The target was the damage-inducible protein DinB from Candidatus Thorarchaeota.

Target sequence: MVYELLRDAVRRHLDETMPLIEQLRDVDIMSKPISEGREIGEVVLHLIRSLEYYMRGIVESFWEPLPYTLETYNTPEAIIQLAENVFKKVSEYMYFVRLINLKEIFDSFNRSATSAEIILEMLEHSVHHRGQITVYYRLLGIPPKSISYII

Starting binder sequence: SEEALKKEVIEEMMLVAIEAMDDIRAENPKVTQKDKDDFVAEVKKMAEGLMNDPNVSIEDGIDRIIKKLKEMIKAVKEN

This is the structural model for those sequences.
Amino acid sequence: MVYELLRDAVRRHLDETMPLIEQLRDVDIMSKPISEGREIGEVVLHLIRSLEYYMRGIVESFWEPLPYTLETYNTPEAIIQLAENVFKKVSEYMYFVRLINLKEIFDSFNRSATSAEIILEMLEHSVHHRGQITVYYRLLGIPPKSISYII
Amino acid sequence: SEEALKKEVIEEMMLVAIEAMDDIRAENPKVTQKDKDDFVAEVKKMAEGLMNDPNVSIEDGIDRIIKKLKEMIKAVKEN
């Protein structure tokens, strides 16, 4: 089933990503390990922000930017607490995807993408930035937490 | 058919309630199987009311169910 596959993939992604976010305690979040890149704290905030943006957009039809910036969330503890709150919201939004899928049957003329396609894009985007974070940790001399693969 | 679709909406709502309660119970063992069964029964009753209301379209009913279920889940977490 597509819903159960996506639900389980999102849950696994959130569980695997939180330990990496918690490693912000071990670095200066303002560090730019790649000179033309962003601060590691900003890459982490972008990952967190995008997860809520996509899920809120799907469930609430509300596609406004989220104000999760390094200016506001300027300590590891603030970013970690934000991640905990956002990951709970994302998990809760996932419950309603079953019902959103039913509505999509009725509304074939008003959407360019299904909720399943949007969730897949969200996961692809988030995994991409998770990869950036692990590279950033290695450049900063911090061994990134292991990701458990199914195989 | 419209009746088959209403039945499907009610069944999917019950699955949402079950999934939410299973997650809540995993984090809070004091929430019992009886609490879950009562919650699911309450969700079913609410969904049946909206799906069988002749003044509410199925699409509008789904939107109202989603809103109400969010409130019901939040209330369980706070208790």
């Amino acid at each position: 089933m597509v819903y159960e596959l996506l639900r389980d993939a999102v849950r696994r992604h959130l569980d695997e990503t939180m330990p990496l976010i918690e490693q912000l305690r071990d670095v200066d979040i303002m560090s730019k390990p790649i000179s033309e890149g962003r601060e590691i704290g900003e890459v982490v905030l972008h990952l967190i922000r995008s997860l809520e943006y996509y899920m809120r957009g799907i469930v609430e039809s509300f596609w406004e930017p989220l104000p999760y910036t390094l200016e506001t969330y300027n300590t590891p503890e603030a970013i970690i607490q934000l991640a905990e709150n956002v990951f709970k919201k994302v998990s809760e939004y996932m419950y309603f995807v079953r019902l959103i899928n039913l509505k999509e049957i009725f509304d074939s003329f008003n959407r360019s993408a299904t909720s399943a396609e949007i969730i897949l894009e969200m996961l692809e985007h988030s995994v991409h930035h998770r990869g950036q974070i692990t590279v950033y940790y290695r450049l900063l001399g911090i061994p990134p937490k292991s990701i458990s693969y199914i195989i | 058919s419209e009746e088959a679709l209403k039945k499907e909406v009610i069944e999917e709502m019950m699955l949402v309630a079950i999934e939410a309660m299973d997650d809540i119970r995993a984090e809070n063992p004091k929430v019992t199987q009886k609490d879950k069964d009562d919650f699911v029964a309450e969700v079913k009753k609410m969904a049946e009311g909206l799906m069988n209301d002749p003044n509410v379209s199925i699409e509008d009913g789904i939107d109202r169910i989603i809103k109400k279920l969010k409130e019901m889940i939040k209330a369980v977490k706070e208790n």

All structures and outcomes here were computed by structure prediction, and binding was never measured.

## Mutant 1: E59D and K70M

Together, E59D and K70M were predicted to improve binding, and this mutant became the parent. In the binder's third helix, Asp59 gained a salt bridge to target Lys103, though it remained near the like-charged Asp107. Met70 kept lysine's contact with target Phe96 and added Tyr93. Either the charge pairing or the better match to an aromatic surface could have helped.

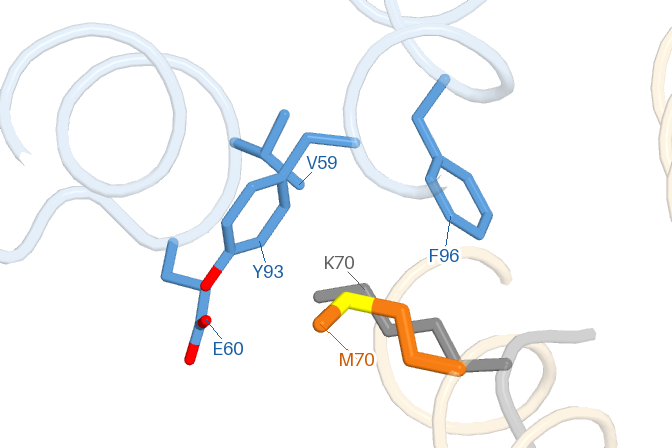
K70M beside target Val59, Glu60, Tyr93 and Phe96, with the old side chain gray, the new one orange and target residues blue. Throughout, dashed lines are the polar contacts of just the one model drawn; only those that persist from model to model count as bonds in the text.

## Mutant 2: A20L and E27Y

A20L with E27Y left predicted binding about the same, and neither was kept. In the binder's first helix, Ala20 had touched only target Tyr95, whereas leucine also reached Glu92 and Phe96. Position 27 had no stable partner before or after. Binder Asp23 and Glu19 lost salt bridges to target Arg11, perhaps offsetting the extra packing.

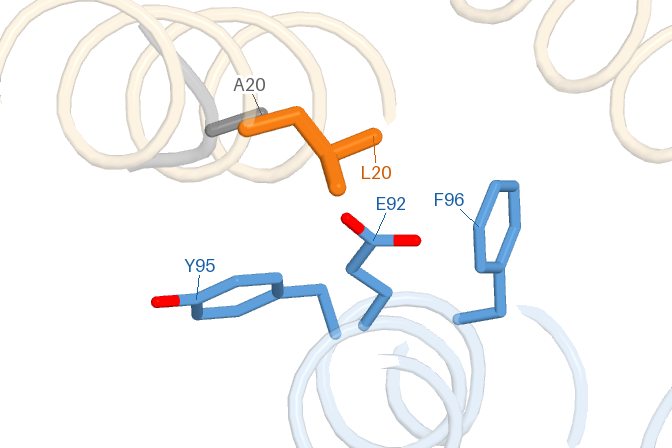
A20L with target Glu92, Tyr95 and Phe96.

## Mutant 3: A20G and D23L

A20G and D23L were predicted to impair binding severely. The binder could no longer be placed reliably on the target. In the parent, Ala20 had rested against target Tyr95, while Asp23 hydrogen-bonded to that tyrosine and paired with target Arg11. Leucine cannot make those polar bonds and glycine tends to loosen helices, so either edit may have been responsible.

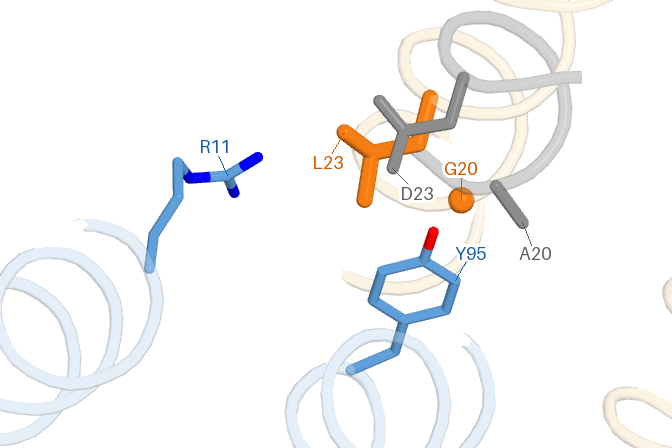
D23L and A20G with target Arg11 and Tyr95.

## Mutant 4: S1G

S1G made no appreciable difference to predicted binding and was not retained. The binder's terminal serine had only grazed target Phe106, and glycine made no lasting contact, so there was probably little to lose.

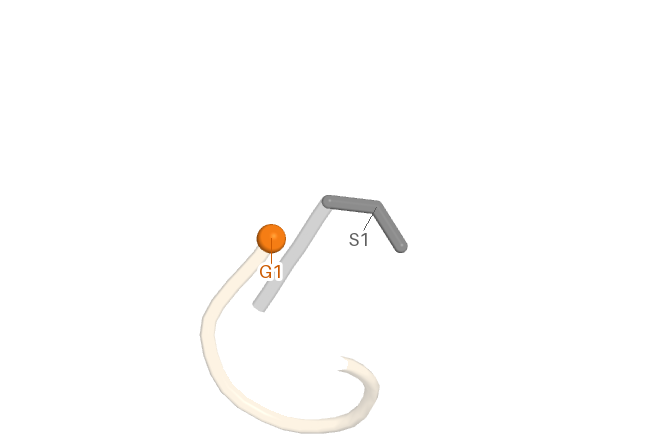
S1G, with no target residue near enough to draw.

## Mutant 5: E8T and K77R

The pair E8T and K77R was predicted to improve binding, and both were carried forward. Binder Thr8 lay against target Leu102, as glutamate had. Near the end of the third helix, Arg77 preserved the salt bridge to target Glu92 and added a hydrogen bond to Tyr95. Arginine's broad, branched head can serve two partners, a plausible benefit, although binder Leu15 and Val16 also gained packing on target Arg98.

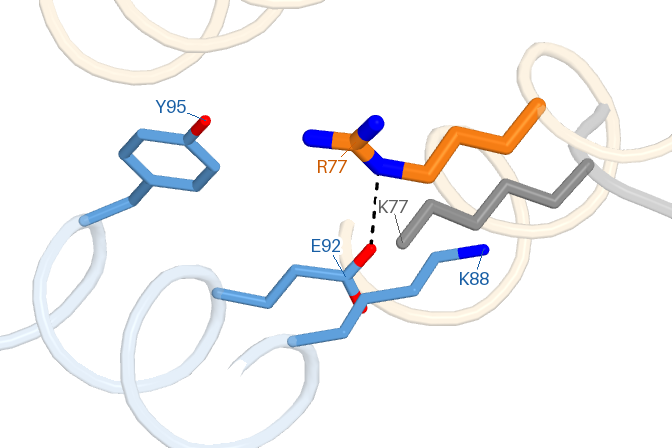
K77R with target Lys88, Glu92 and Tyr95.

## Mutant 6: L15P and I73T

Combining L15P with I73T was predicted to impair binding. Binder Pro15 still touched target Arg98, but proline lacks a backbone hydrogen-bond donor and may have strained the first helix. Thr73 lost isoleucine's glancing contacts with target Glu92, Tyr95 and Phe96. The two effects could not be separated.

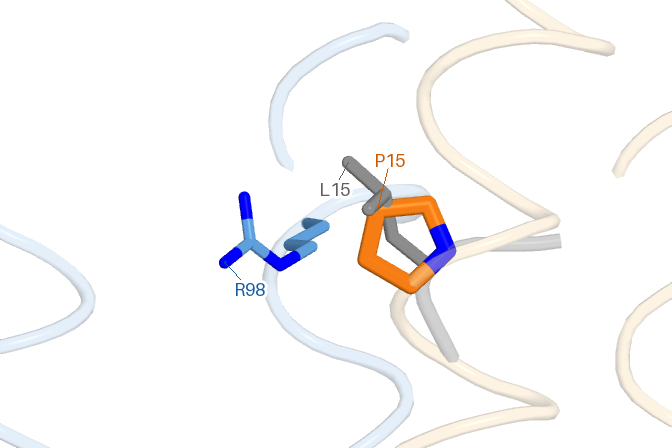
L15P with target Arg98.

## Mutant 7: I73Y

On its own, I73Y was predicted to impair binding. Where the binder's isoleucine had merely brushed the target, tyrosine settled against target Glu92 and Tyr95. These added contacts did not explain the decline, though the ring may have been too bulky for the space.

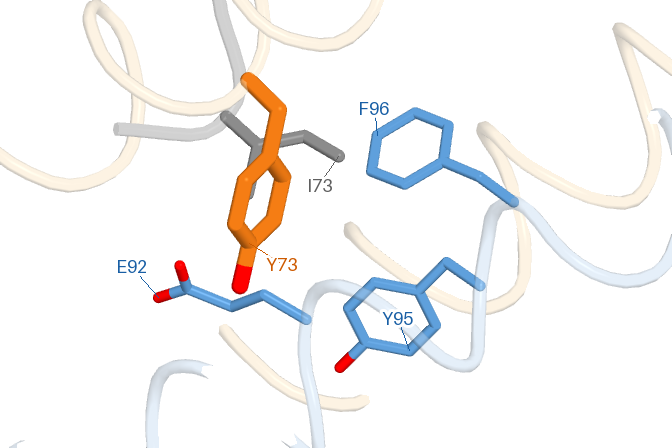
I73Y with target Glu92, Tyr95 and Phe96.

## Mutant 8: I66V and L69H

With I66V and L69H, predicted binding was essentially unchanged, and the parent stayed. Binder Val66 held on to target Phe96 but no longer reached Leu99, while His69 met Phe96 as leucine had. The third helix apparently tolerated a smaller nonpolar residue at 66 alongside a more polar one at 69.

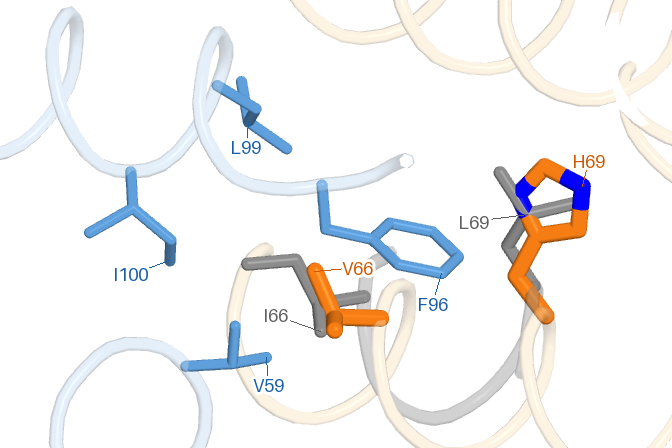
I66V and L69H with target Val59, Phe96, Leu99 and Ile100.

## Mutant 9: I66D

I66D was predicted to impair binding greatly. Binder Ile66 had nestled against target Phe96 and Leu99, and with aspartate no dependable bound arrangement emerged. The likely cause was the cost of taking a short, charged side chain out of water and burying it against nonpolar groups.

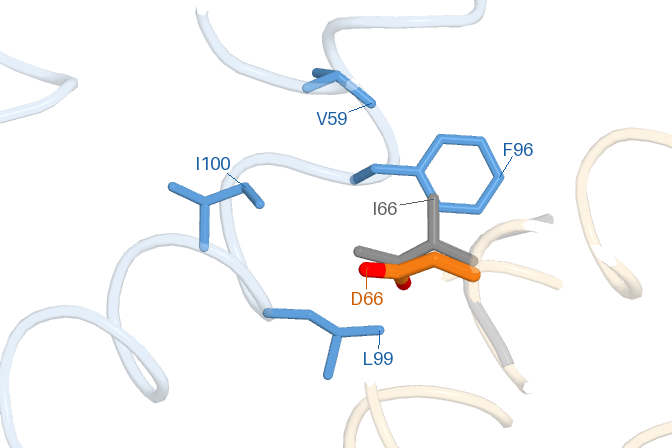
I66D with target Val59, Phe96, Leu99 and Ile100.

## Mutant 10: V16W and M70I

V16W plus M70I was predicted to impair binding sharply. Binder Val16 had fitted among target Tyr95, Phe96, Arg98 and Leu99. Tryptophan stayed against the last three and hydrogen-bonded to the Tyr95 backbone, but binder Glu19 lost its hold on target Tyr3, suggesting that the large ring displaced the first helix. Binder Ile70 also traded target Tyr93 for Glu60 and may have shared the blame.

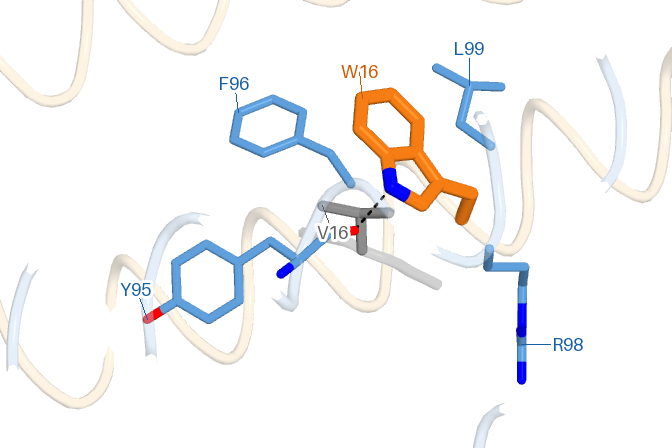
V16W with target Tyr95, Phe96, Arg98 and Leu99.

## Mutant 11: M70W

The single edit M70W was predicted to impair binding. Binder Trp70 retained methionine's contacts with target Tyr93 and Phe96 and extended to Glu60 and Lys89. A rigid ring pressing into these charged neighbors may have fitted less well than a slim, flexible chain.

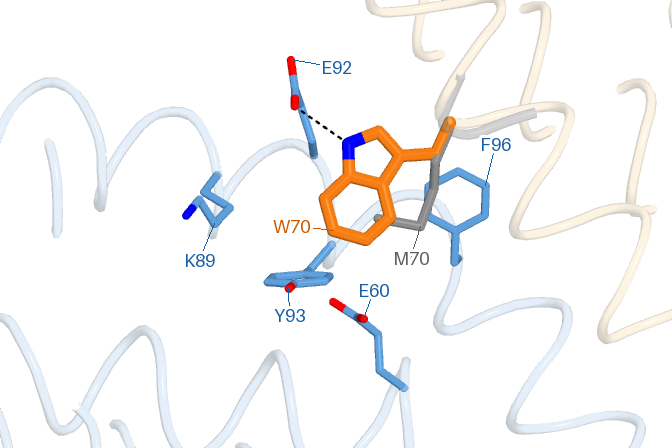
M70W with target Glu60, Lys89, Glu92, Tyr93 and Phe96.

## Mutant 12: L5E and I66K

L5E and I66K together were predicted to impair binding. Binder Glu5 gave up leucine's packing against target Phe106. Lys66 still touched target Phe96 but lost Leu99, and it hydrogen-bonded to the backbone of target Val59. Both edits put charge where nonpolar contacts had been. Lysine's ability to reach a polar partner may explain why the penalty was smaller than with aspartate.

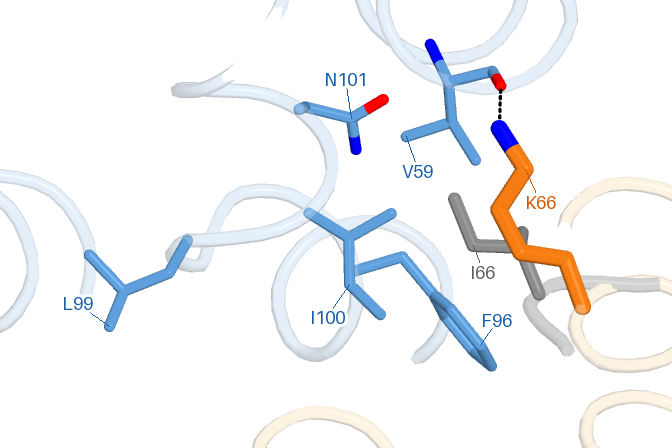
I66K with target Val59, Phe96, Leu99, Ile100 and Asn101.

## Mutant 13: M13S

M13S was predicted to improve binding by a large margin, giving a new parent. In the binder's first helix, Met13 had leaned on target Leu99, which serine scarcely reached. No new contact accounted for the gain. One possibility is that removing bulk let the surrounding helices seat more comfortably on the target.

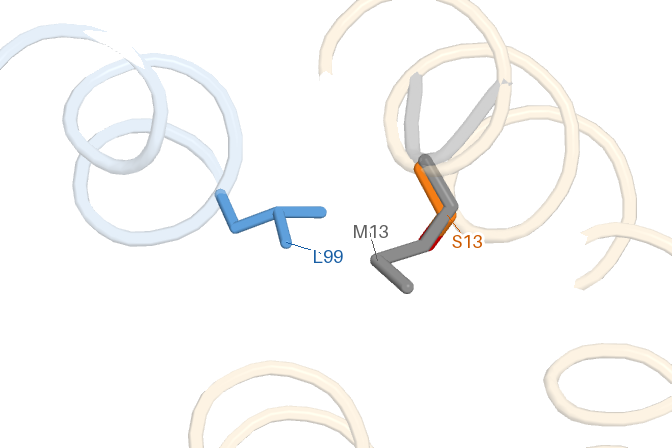
M13S with target Leu99.

## Mutant 14: E12Q and L69S

Predicted binding held level with E12Q and L69S, so neither was adopted. Binder Gln12 replaced the salt bridge to target Arg98 with a hydrogen bond and remained against Leu102. Ser69 still touched target Phe96. Neither the charge at 12 nor a large nonpolar group at 69 appeared essential.

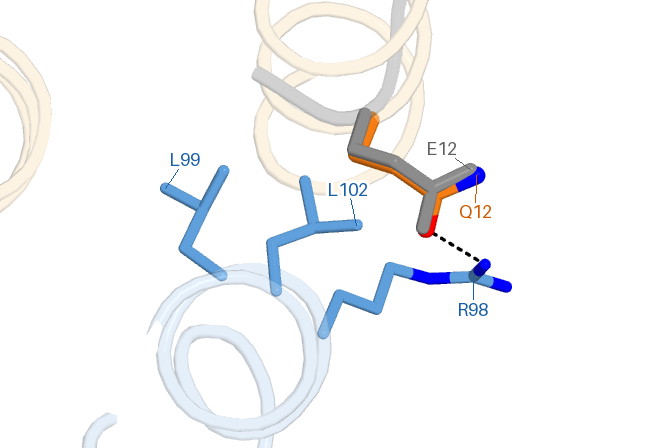
E12Q with target Arg98, Leu99 and Leu102.

## Mutant 15: D23W and M70F

D23W with M70F was predicted to impair binding heavily. Binder Trp23 lay against target Arg11, Ser91 and Tyr95, but lost aspartate's salt bridge to Arg11 and hydrogen bond to Tyr95. Phe70 kept target Tyr93 and Phe96 while losing Val59. Both mutants lacking binder Asp23 fared very poorly, which suggested that its polar bonds mattered, though each carried a second edit.

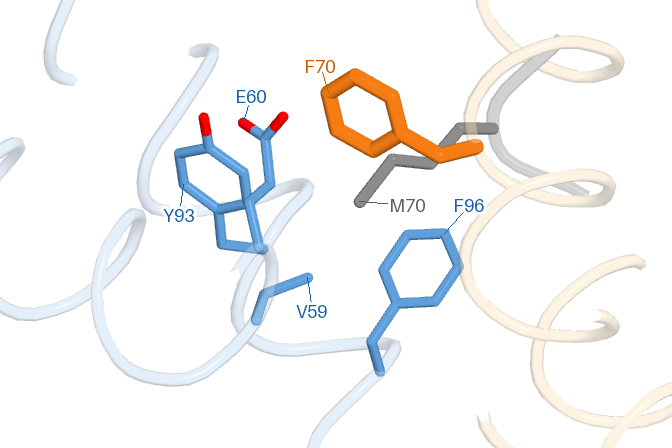
M70F with target Val59, Glu60, Tyr93 and Phe96.

## Mutant 16: L15A and E42K

L15A and E42K had little effect on predicted binding and were not carried forward. Binder Ala15 maintained leucine's contact with target Arg98, and position 42, in the second helix, engaged the target in neither form. This suggested that mutant 6 had suffered from proline or from I73T more than from losing leucine.

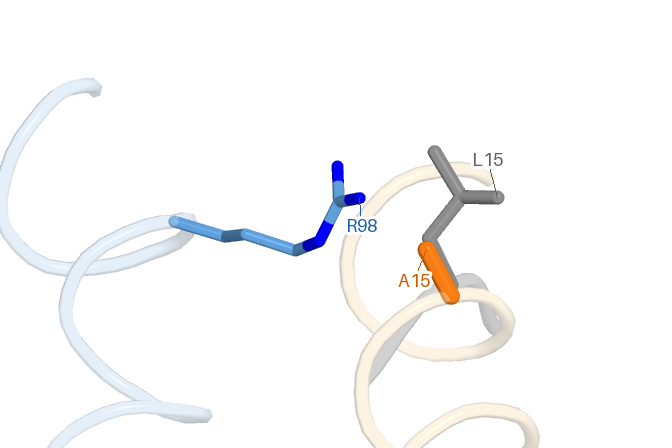
L15A with target Arg98.

## Mutant 17: T8E and E11K

T8E with E11K was predicted to leave binding much as it was, and the parent stood. Binder position 8 touched target Leu102 either way, while position 11 had no consistent partner. The tolerated return to glutamate hinted that K77R had mattered more in mutant 5, without isolating it.

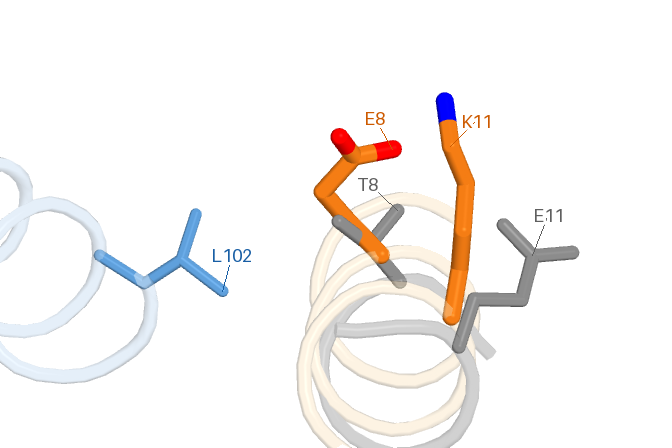
T8E and E11K with target Leu102.

## The best design and what the target favored

Mutant 13 was the best overall. It carried E8T, M13S, E59D, K70M and K77R, and was predicted to bind far better than the starting design.

Final binder sequence: SEEALKKTVIEESMLVAIEAMDDIRAENPKVTQKDKDDFVAEVKKMAEGLMNDPNVSIDDGIDRIIKKLMEMIKAVREN

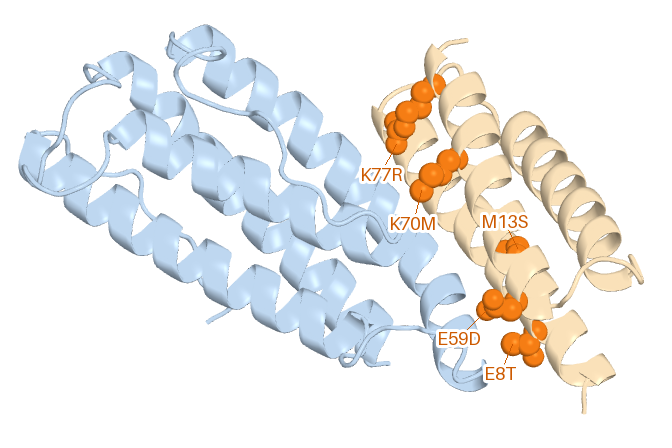
The whole final complex, with the target pale blue, the binder pale orange and side chains that differ from the start as orange spheres.

The predictions favored a nonpolar center of moderate bulk, presented by the binder's first and third helices. Binder Val16 and Ile66 covered target Phe96 and Leu99, and flexible Met70 reached target Val59, Tyr93 and Phe96. Binder Leu5, Ile58 and Ile62 gathered around target Phe106. At position 13, small serine in place of methionine gave the clearest gain from a single edit.

Around that center, the best-ranked design matched the target's charges. Binder Glu19 paired with target Arg7 and Arg98, Asp23 with target Arg11, Asp59 and Asp63 with target Lys103, and Arg77 with target Glu92. Binder positions 8, 12, 15 and 69 accepted some substitutions in paired edits.

The predictions argued against charge at binder position 66 and large aromatic rings at 70 or 73. Less certainly, because the evidence came from paired edits, they also disfavored tryptophan at 16, replacing Asp23 or Leu5, and proline or glycine within the first helix. Overall, they favored compact nonpolar side chains and well-placed polar partners over added bulk.